Designing a minibinder against an Acinetobacter antitoxin

The target is an antitoxin from Acinetobacter, possibly a single domain of it.

Target sequence: MKVVTYSDLRKNLATVLDGVIDDHSPVLVTRQNNQTAVLISLDDFNAYEETAHLLKNPANAKRLRDSIAQIEAGKTINRELIEE

Starting binder: SEELIEEIREFAREILRVLQRQARRIRRPEVREELVEIFERREEDFTAESAERLHRELREIIARHPPGLLERIIENNFELLLANLEIIEALERQ

Structure prediction before any mutation:
């Protein structure tokens, strides 16, 4: 992640924002009080939020767990038949 | 079961719709157009085998420039789609 000081951001705000937006590249802004912030484009933030909502759906988690359990049950039966 | 397979297919469709929206947000026009072409294919053209080939193509497109956050999100979501397609194939063989 690119790091920019508060002073450099103040001097170069337009250029830094253009890079954040055009390159999809968030910037870490450092401050004197040991606090930091991230500058991120709205499009990138929305993509993160869409992905988060996709993954938080509990029905999808259940579907995957049930699928894995069924596959593992099938593998156990097939291994037994092959070894005989 | 047939019901479980259809539920995983619906999740795969949702992932593909997210990929389509995210690809349209890519700022570099040549990268955007190539990614949109990958994700705008017909659903039936996405098998576990074809998705592996498309994954290599997607990585090559993204690697032409230093990847930003959106490109990494897109690649990760495509890997999730591929995993779902592999799960469907495994279930269908049972």

All structures and changes in binding described here are computed predictions, not measurements.

1. The starting binder, our first template, receives valine in place of Ile15, glutamate in place of Arg27 and valine in place of Leu80. Ile15 rests on target Leu54, Arg27 forms a salt bridge with target Asp22, and Leu80 grazes target Leu54 and Leu55. Predicted binding is reduced. Both valines find leucines to touch, but Glu27 puts a negative charge beside target Asp22 and Asp43, making repulsion the likeliest cause.

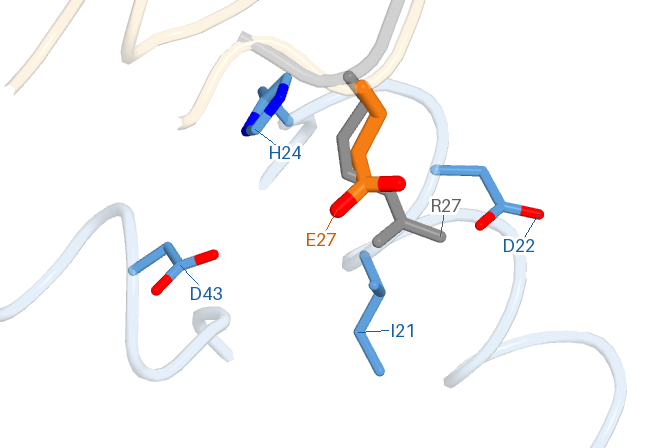
Glutamate in place of Arg27 near target Ile21, Asp22, His24 and Asp43, with the old side chain gray, the new one orange and target residues blue. These views use one predicted model apiece and draw its polar contacts as dashes; the discussion ignores those that don't recur across predictions.

2. Isoleucine goes in place of Arg25, tyrosine in place of Leu70 and serine in place of Gln94. On the target, Arg25 pairs with Glu50, Leu70 lies against His24, and Gln94 hydrogen-bonds to the Ile71 backbone. Predicted affinity falls sharply. No reliable binding arrangement emerges, so the lost salt bridge and the bulkier ring at 70 are only suspects.

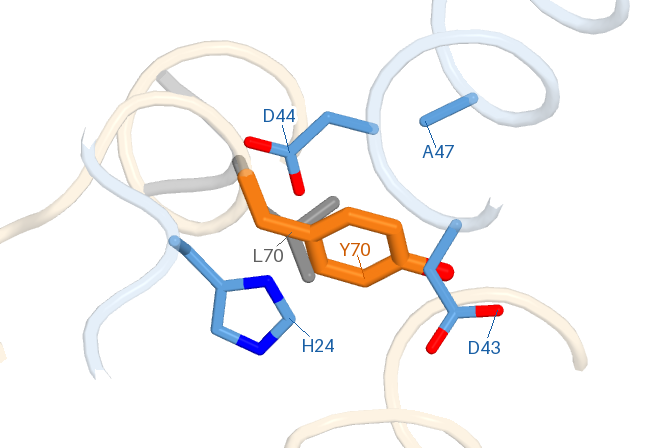
Tyrosine in place of Leu70, with target His24, Asp43, Asp44 and Ala47.

3. This trial puts leucine in place of Phe11, which touches target Leu54, Asn60 and Leu64, and lysine in place of Ile73, which sits on target Ala47 and Tyr48. The modelled interface deteriorates severely. The binder can no longer be placed with confidence. Burying a charge on the nonpolar patch under position 73 could be costly, though the two substitutions cannot be separated.

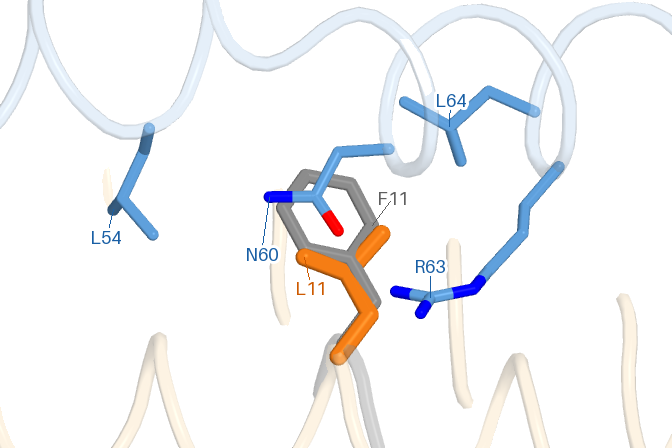
Leucine in place of Phe11, with target Leu54, Asn60, Arg63 and Leu64.

4. Glutamate in place of Arg27, the partner of target Asp22, now comes with aspartate in place of Asn84, which just reaches target Leu64. Predicted binding is weaker. Asp84 remains marginal, while Glu27 keeps the backbone hydrogen bond to target His24 but again faces two aspartates. The repetition strengthens the case against an acid at 27.

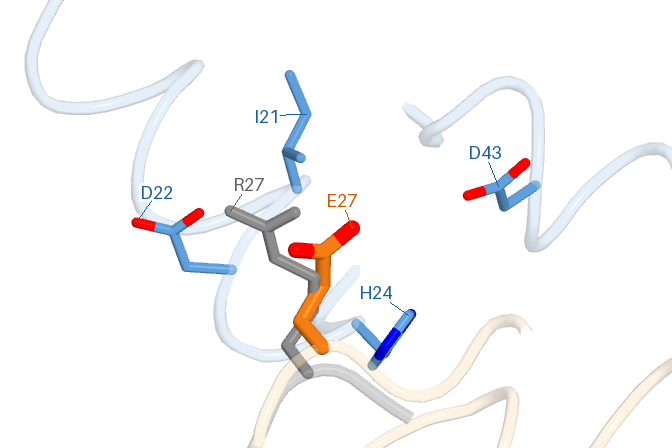
Glutamate in place of Arg27, beside target Ile21, Asp22, His24 and Asp43.

5. Helix 4 takes leucine in place of Asn76, which has no lasting target contact, and glutamate in place of Ile87, which skims target Leu64, Ser67 and Ile71. Predicted binding is improved, and this design becomes the template. The binder shifts, Leu76 meets target Leu64, and Glu87 forms a salt bridge with target Arg63. Asn84 now hydrogen-bonds to that arginine too, while the binder's N-terminus loses contacts. Nonpolar burial and charge pairing may both contribute.

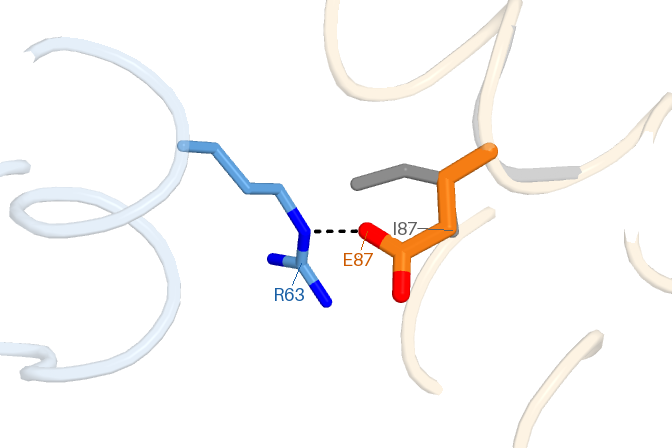
Glutamate in place of Ile87 near target Arg63, with the old binder laid onto the new pose.

6. Next come tyrosine in place of Arg27, lysine in place of Leu70 and tryptophan in place of Glu87. The old residues engage target Asp22, His24 and Arg63, respectively. The combination is computed to be strongly unfavorable. There is no dependable model to inspect, but removing salt bridges at both ends of the interface is a plausible cause.

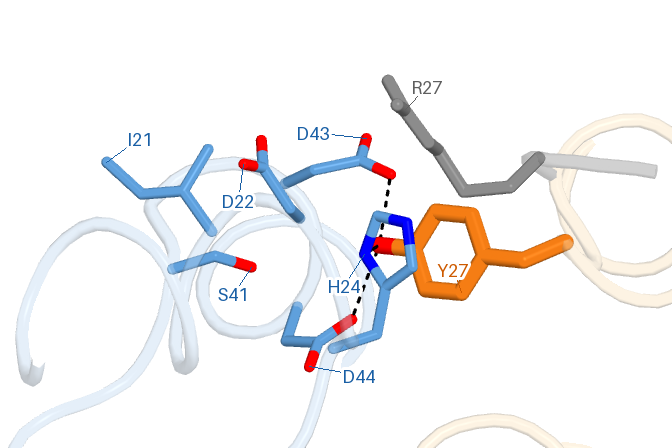
Tyrosine in place of Arg27, with target Ile21, Asp22, His24, Ser41, Asp43 and Asp44.

7. The only substitution is threonine in place of Glu79, which lightly touches target Ser67, Ile68 and Ile71. Predicted affinity rises, and Thr79 joins the template. It settles against target Leu64. A short, neutral side chain with a methyl group probably suits this largely nonpolar surface better than a carboxylate does.

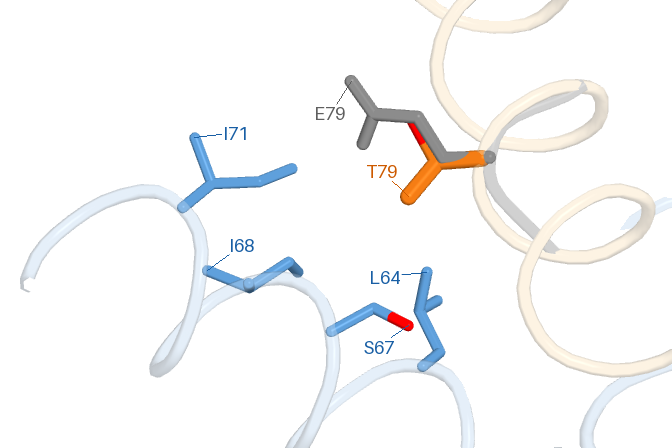
Threonine in place of Glu79, with target Leu64, Ser67, Ile68 and Ile71.

8. Here we have phenylalanine in place of Leu35, isoleucine in place of Leu76 and leucine in place of Asn84. Leu35 has no regular target partner, Leu76 touches target Leu64, and Asn84 hydrogen-bonds to target Asn60 and Arg63. Predicted binding is much weaker. Ile76 keeps its contact, but Leu84 can only lean on the arginine. The missing hydrogen bonds may matter, as may unseen strain from Phe35, which stays off the interface.

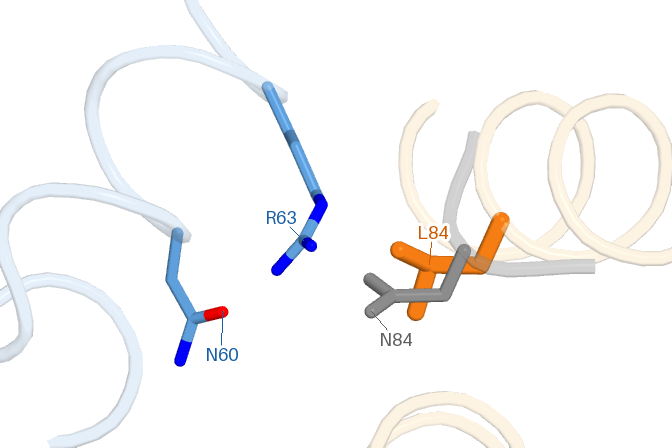
Leucine in place of Asn84, beside target Asn60 and Arg63.

9. Serine in place of Asn84 is tried alone, changing the amide that bonds to target Asn60 and Arg63. The modelled interface deteriorates. Ser84 hardly reaches the arginine, and binder Leu80 loses touch with target Asn60. Polarity is apparently not enough, and the side chain also needs the right reach.

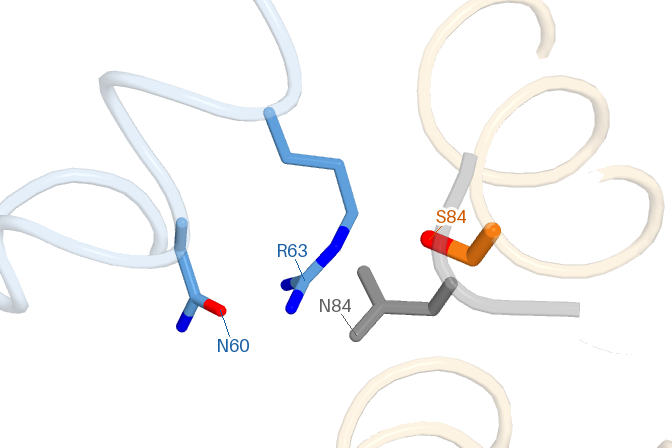
Serine in place of Asn84, beside target Asn60 and Arg63.

10. The template receives methionine in place of Ser1, valine in place of Ile26 and isoleucine in place of Glu87. Ser1 is now largely free, Ile26 brushes target His24, and Glu87 pairs with target Arg63. Predicted affinity drops steeply. Met1 and Ile87 reach target Gln70 and Ile71, respectively, but the salt bridge is gone and binder Leu76 and Leu80 leave target Leu64. This suggests that Glu87 helps hold helix 4 in position.

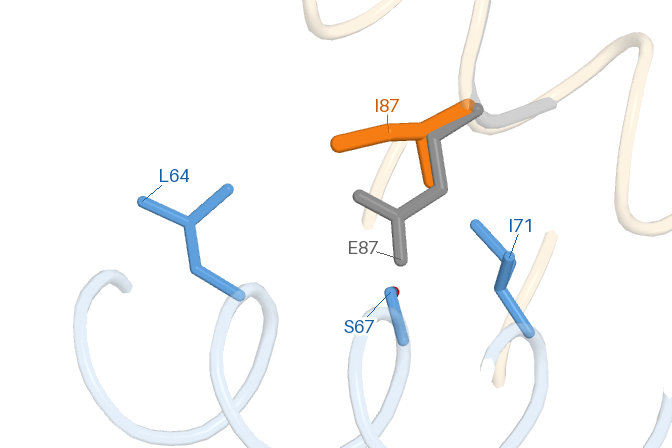
Isoleucine in place of Glu87 with target Leu64, Ser67 and Ile71, the old binder being laid onto the new pose.

11. Tyrosine goes in place of Phe11, isoleucine in place of Leu80 and tyrosine in place of Asn84. On the target, Phe11 now touches Asn57, Leu80 covers Asn60 and Leu64, and Asn84 bonds to Asn60 and Arg63. Predicted binding is reduced. Tyr11 moves to target Ala59, and Ile80 retains only Leu64. Tyr84 hydrogen-bonds to Asn60 but merely rests on Arg63, hinting that the bond to the arginine is the more valuable one.

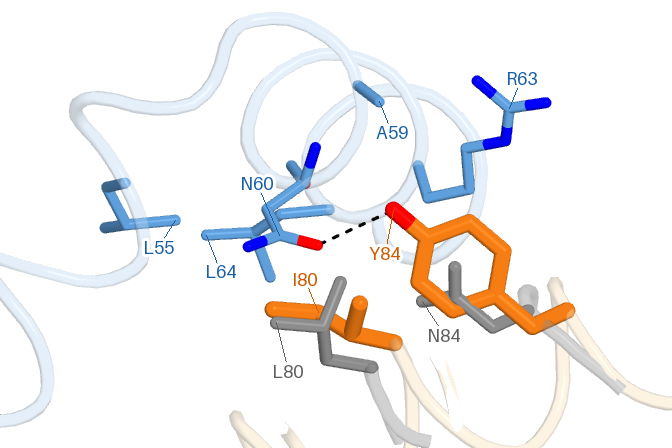
Isoleucine in place of Leu80 and tyrosine in place of Asn84, with target Leu55, Ala59, Asn60, Arg63 and Leu64.

12. This trial combines aspartate in place of Ile8, methionine in place of Ile73 and isoleucine in place of Ala83. Ile8 grazes target Arg63, Ala83 lies against it, and Ile73 covers target Ala47 and Tyr48. The set is computed to be unfavorable. Met73 keeps the same partners, and Asp8 finds none. Ile83 extends to target Ser67 while binder Leu80 loses its contacts, so extra bulk at 83 may be propping the helix away.

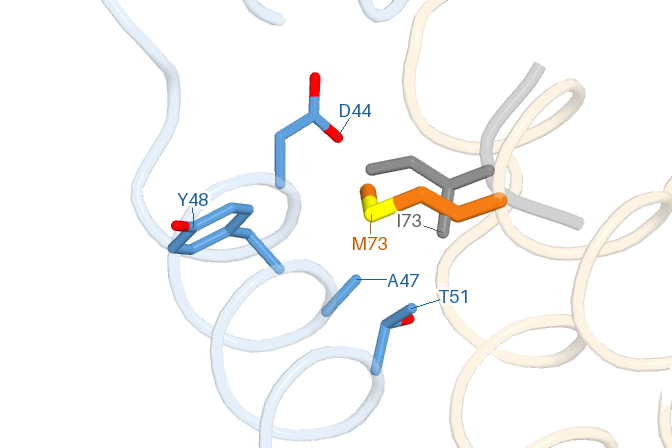
Methionine in place of Ile73, with target Asp44, Ala47, Tyr48 and Thr51.

13. Valine in place of Ile8 shortens a side chain in glancing contact with target Arg63. Predicted binding is essentially unchanged, and the template keeps Ile8. Valine makes the same faint contact, so the missing carbon seems to matter little.

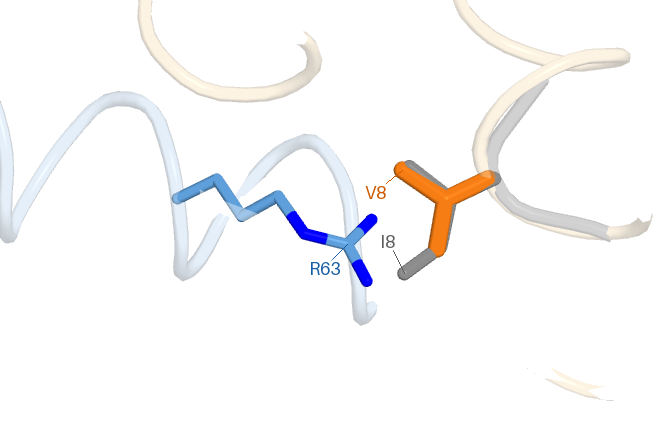
Valine in place of Ile8, near target Arg63.

14. The substitutions are leucine in place of Ile15, histidine in place of Leu70 and glutamine in place of Glu87, whose target partners are Leu54, His24 and Arg63, respectively. The modelled interface deteriorates badly. Leu15 holds its contact, and His70 even adds a hydrogen bond to target Asp44. Neutral Gln87, however, scarcely touches the arginine, and binder Leu76 again leaves target Leu64. The charge at 87 looks important, although it is not tested alone.

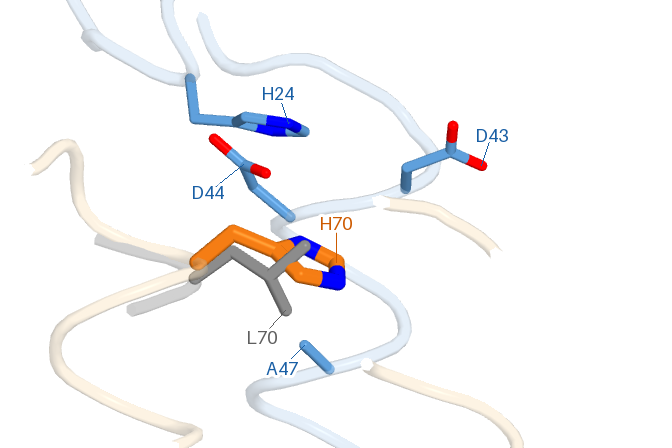
Histidine in place of Leu70, with target His24, Asp43, Asp44 and Ala47.

15. Valine in place of Ile26, at the edge of target His24, accompanies aspartate in place of Leu80, which lies on target Asn60 and Leu64. Predicted affinity falls. Val26 behaves much as before, but Asp80 sets a carboxylate against the leucine, and binder Asn84 and Glu87 lose their bonds to target Arg63. Charge on this nonpolar spot probably unsettles the neighboring contacts.

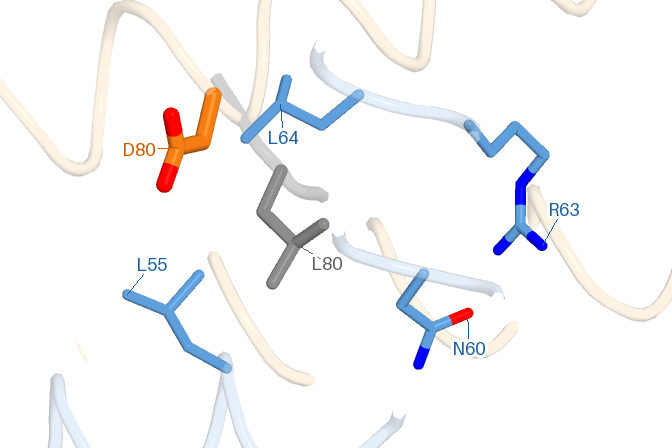
Aspartate in place of Leu80, with target Leu55, Asn60, Arg63 and Leu64.

16. The template takes arginine in place of Glu10, aspartate in place of Phe11 and lysine in place of Pro66. Only Phe11 has a consistent target contact, with Asn57. Predicted binding is stronger, and all three are carried forward. Asp11 hydrogen-bonds to target Asn57 and forms a salt bridge with target Arg63, while binder Asn84 gives up its bond to target Asn60. Asp11 is the likeliest contributor, but Arg10 and Lys66, though without target partners, could act through overall charge or the fold.

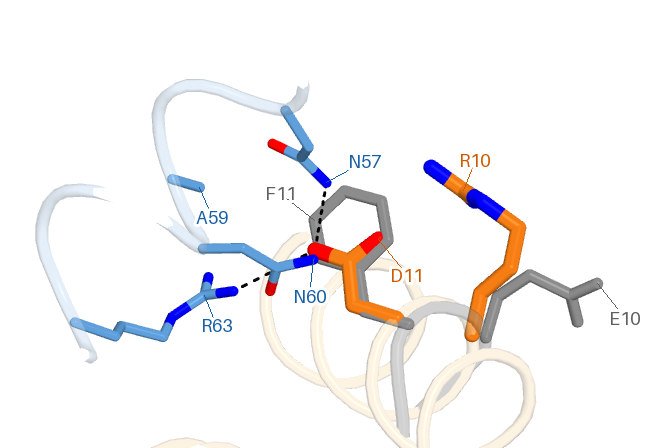
Aspartate in place of Phe11 and arginine in place of Glu10, with target Asn57, Ala59, Asn60 and Arg63.

17. Isoleucine goes in place of Arg27, methionine in place of Leu69 and alanine in place of Leu76. On the target, Arg27 pairs with Asp22, Leu69 touches Pro26 and bonds to His24 backbone to backbone, and Leu76 covers Leu64. Predicted binding is weaker. Met69 adds contacts with target Ile40 and Tyr48, but these seem not to repay the lost salt bridge and Ala76's poor reach to Leu64.

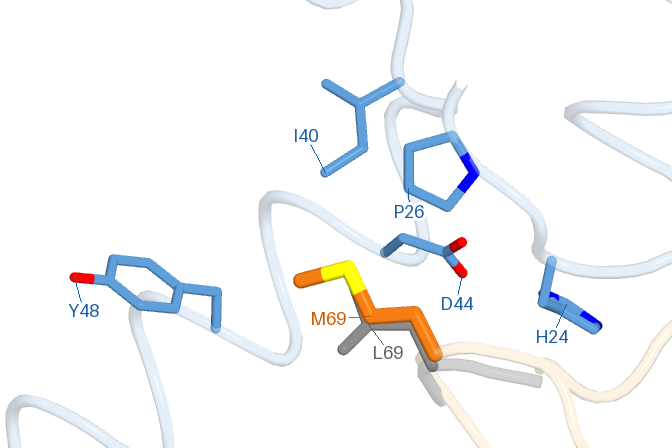
Methionine in place of Leu69, with target His24, Pro26, Ile40, Asp44 and Tyr48.

The best design is the template from trial 16, with predicted binding far stronger than at the start and a confidently modelled interface. It carries Arg10, Asp11, Lys66, Leu76, Thr79 and Glu87.

Final binder: SEELIEEIRRDAREILRVLQRQARRIRRPEVREELVEIFERREEDFTAESAERLHRELREIIARHKPGLLERIIELNFTLLLANLEEIEALERQ

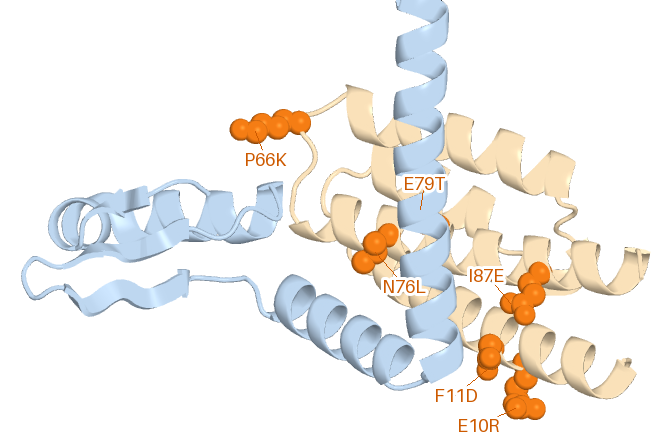
The final complex, with the target pale blue, the binder pale orange and side chains that differ from the start as orange spheres.

The predictions favor matching charges at both ends of the interface. Target Arg63 is best served by acids at binder positions 11 and 87 and asparagine at 84. The target's acidic residues suit arginines, with Arg27 at Asp22, and Arg21 and Arg25 at Glu50.

Elsewhere, the favored binder sets Leu76, Thr79 and Leu80 on target Leu64, Ile15 and Val18 on Leu54, Ile73 on Ala47 and Tyr48, and Leu69 and Leu70 around His24 and Pro26. Binder Gln22 and Asn77 hydrogen-bond to target Thr51, though neither is varied here. Position 8 accepts isoleucine or valine.

The predictions argue against acids at 27, 79 or 80, losing the charge at 87, replacing Asn84, and possibly lysine at 73 or bulk at 83. Only the substitutions to Thr79, Ser84 and Val8 are tested singly, so the other preferences are inferred from combinations and modelled contacts.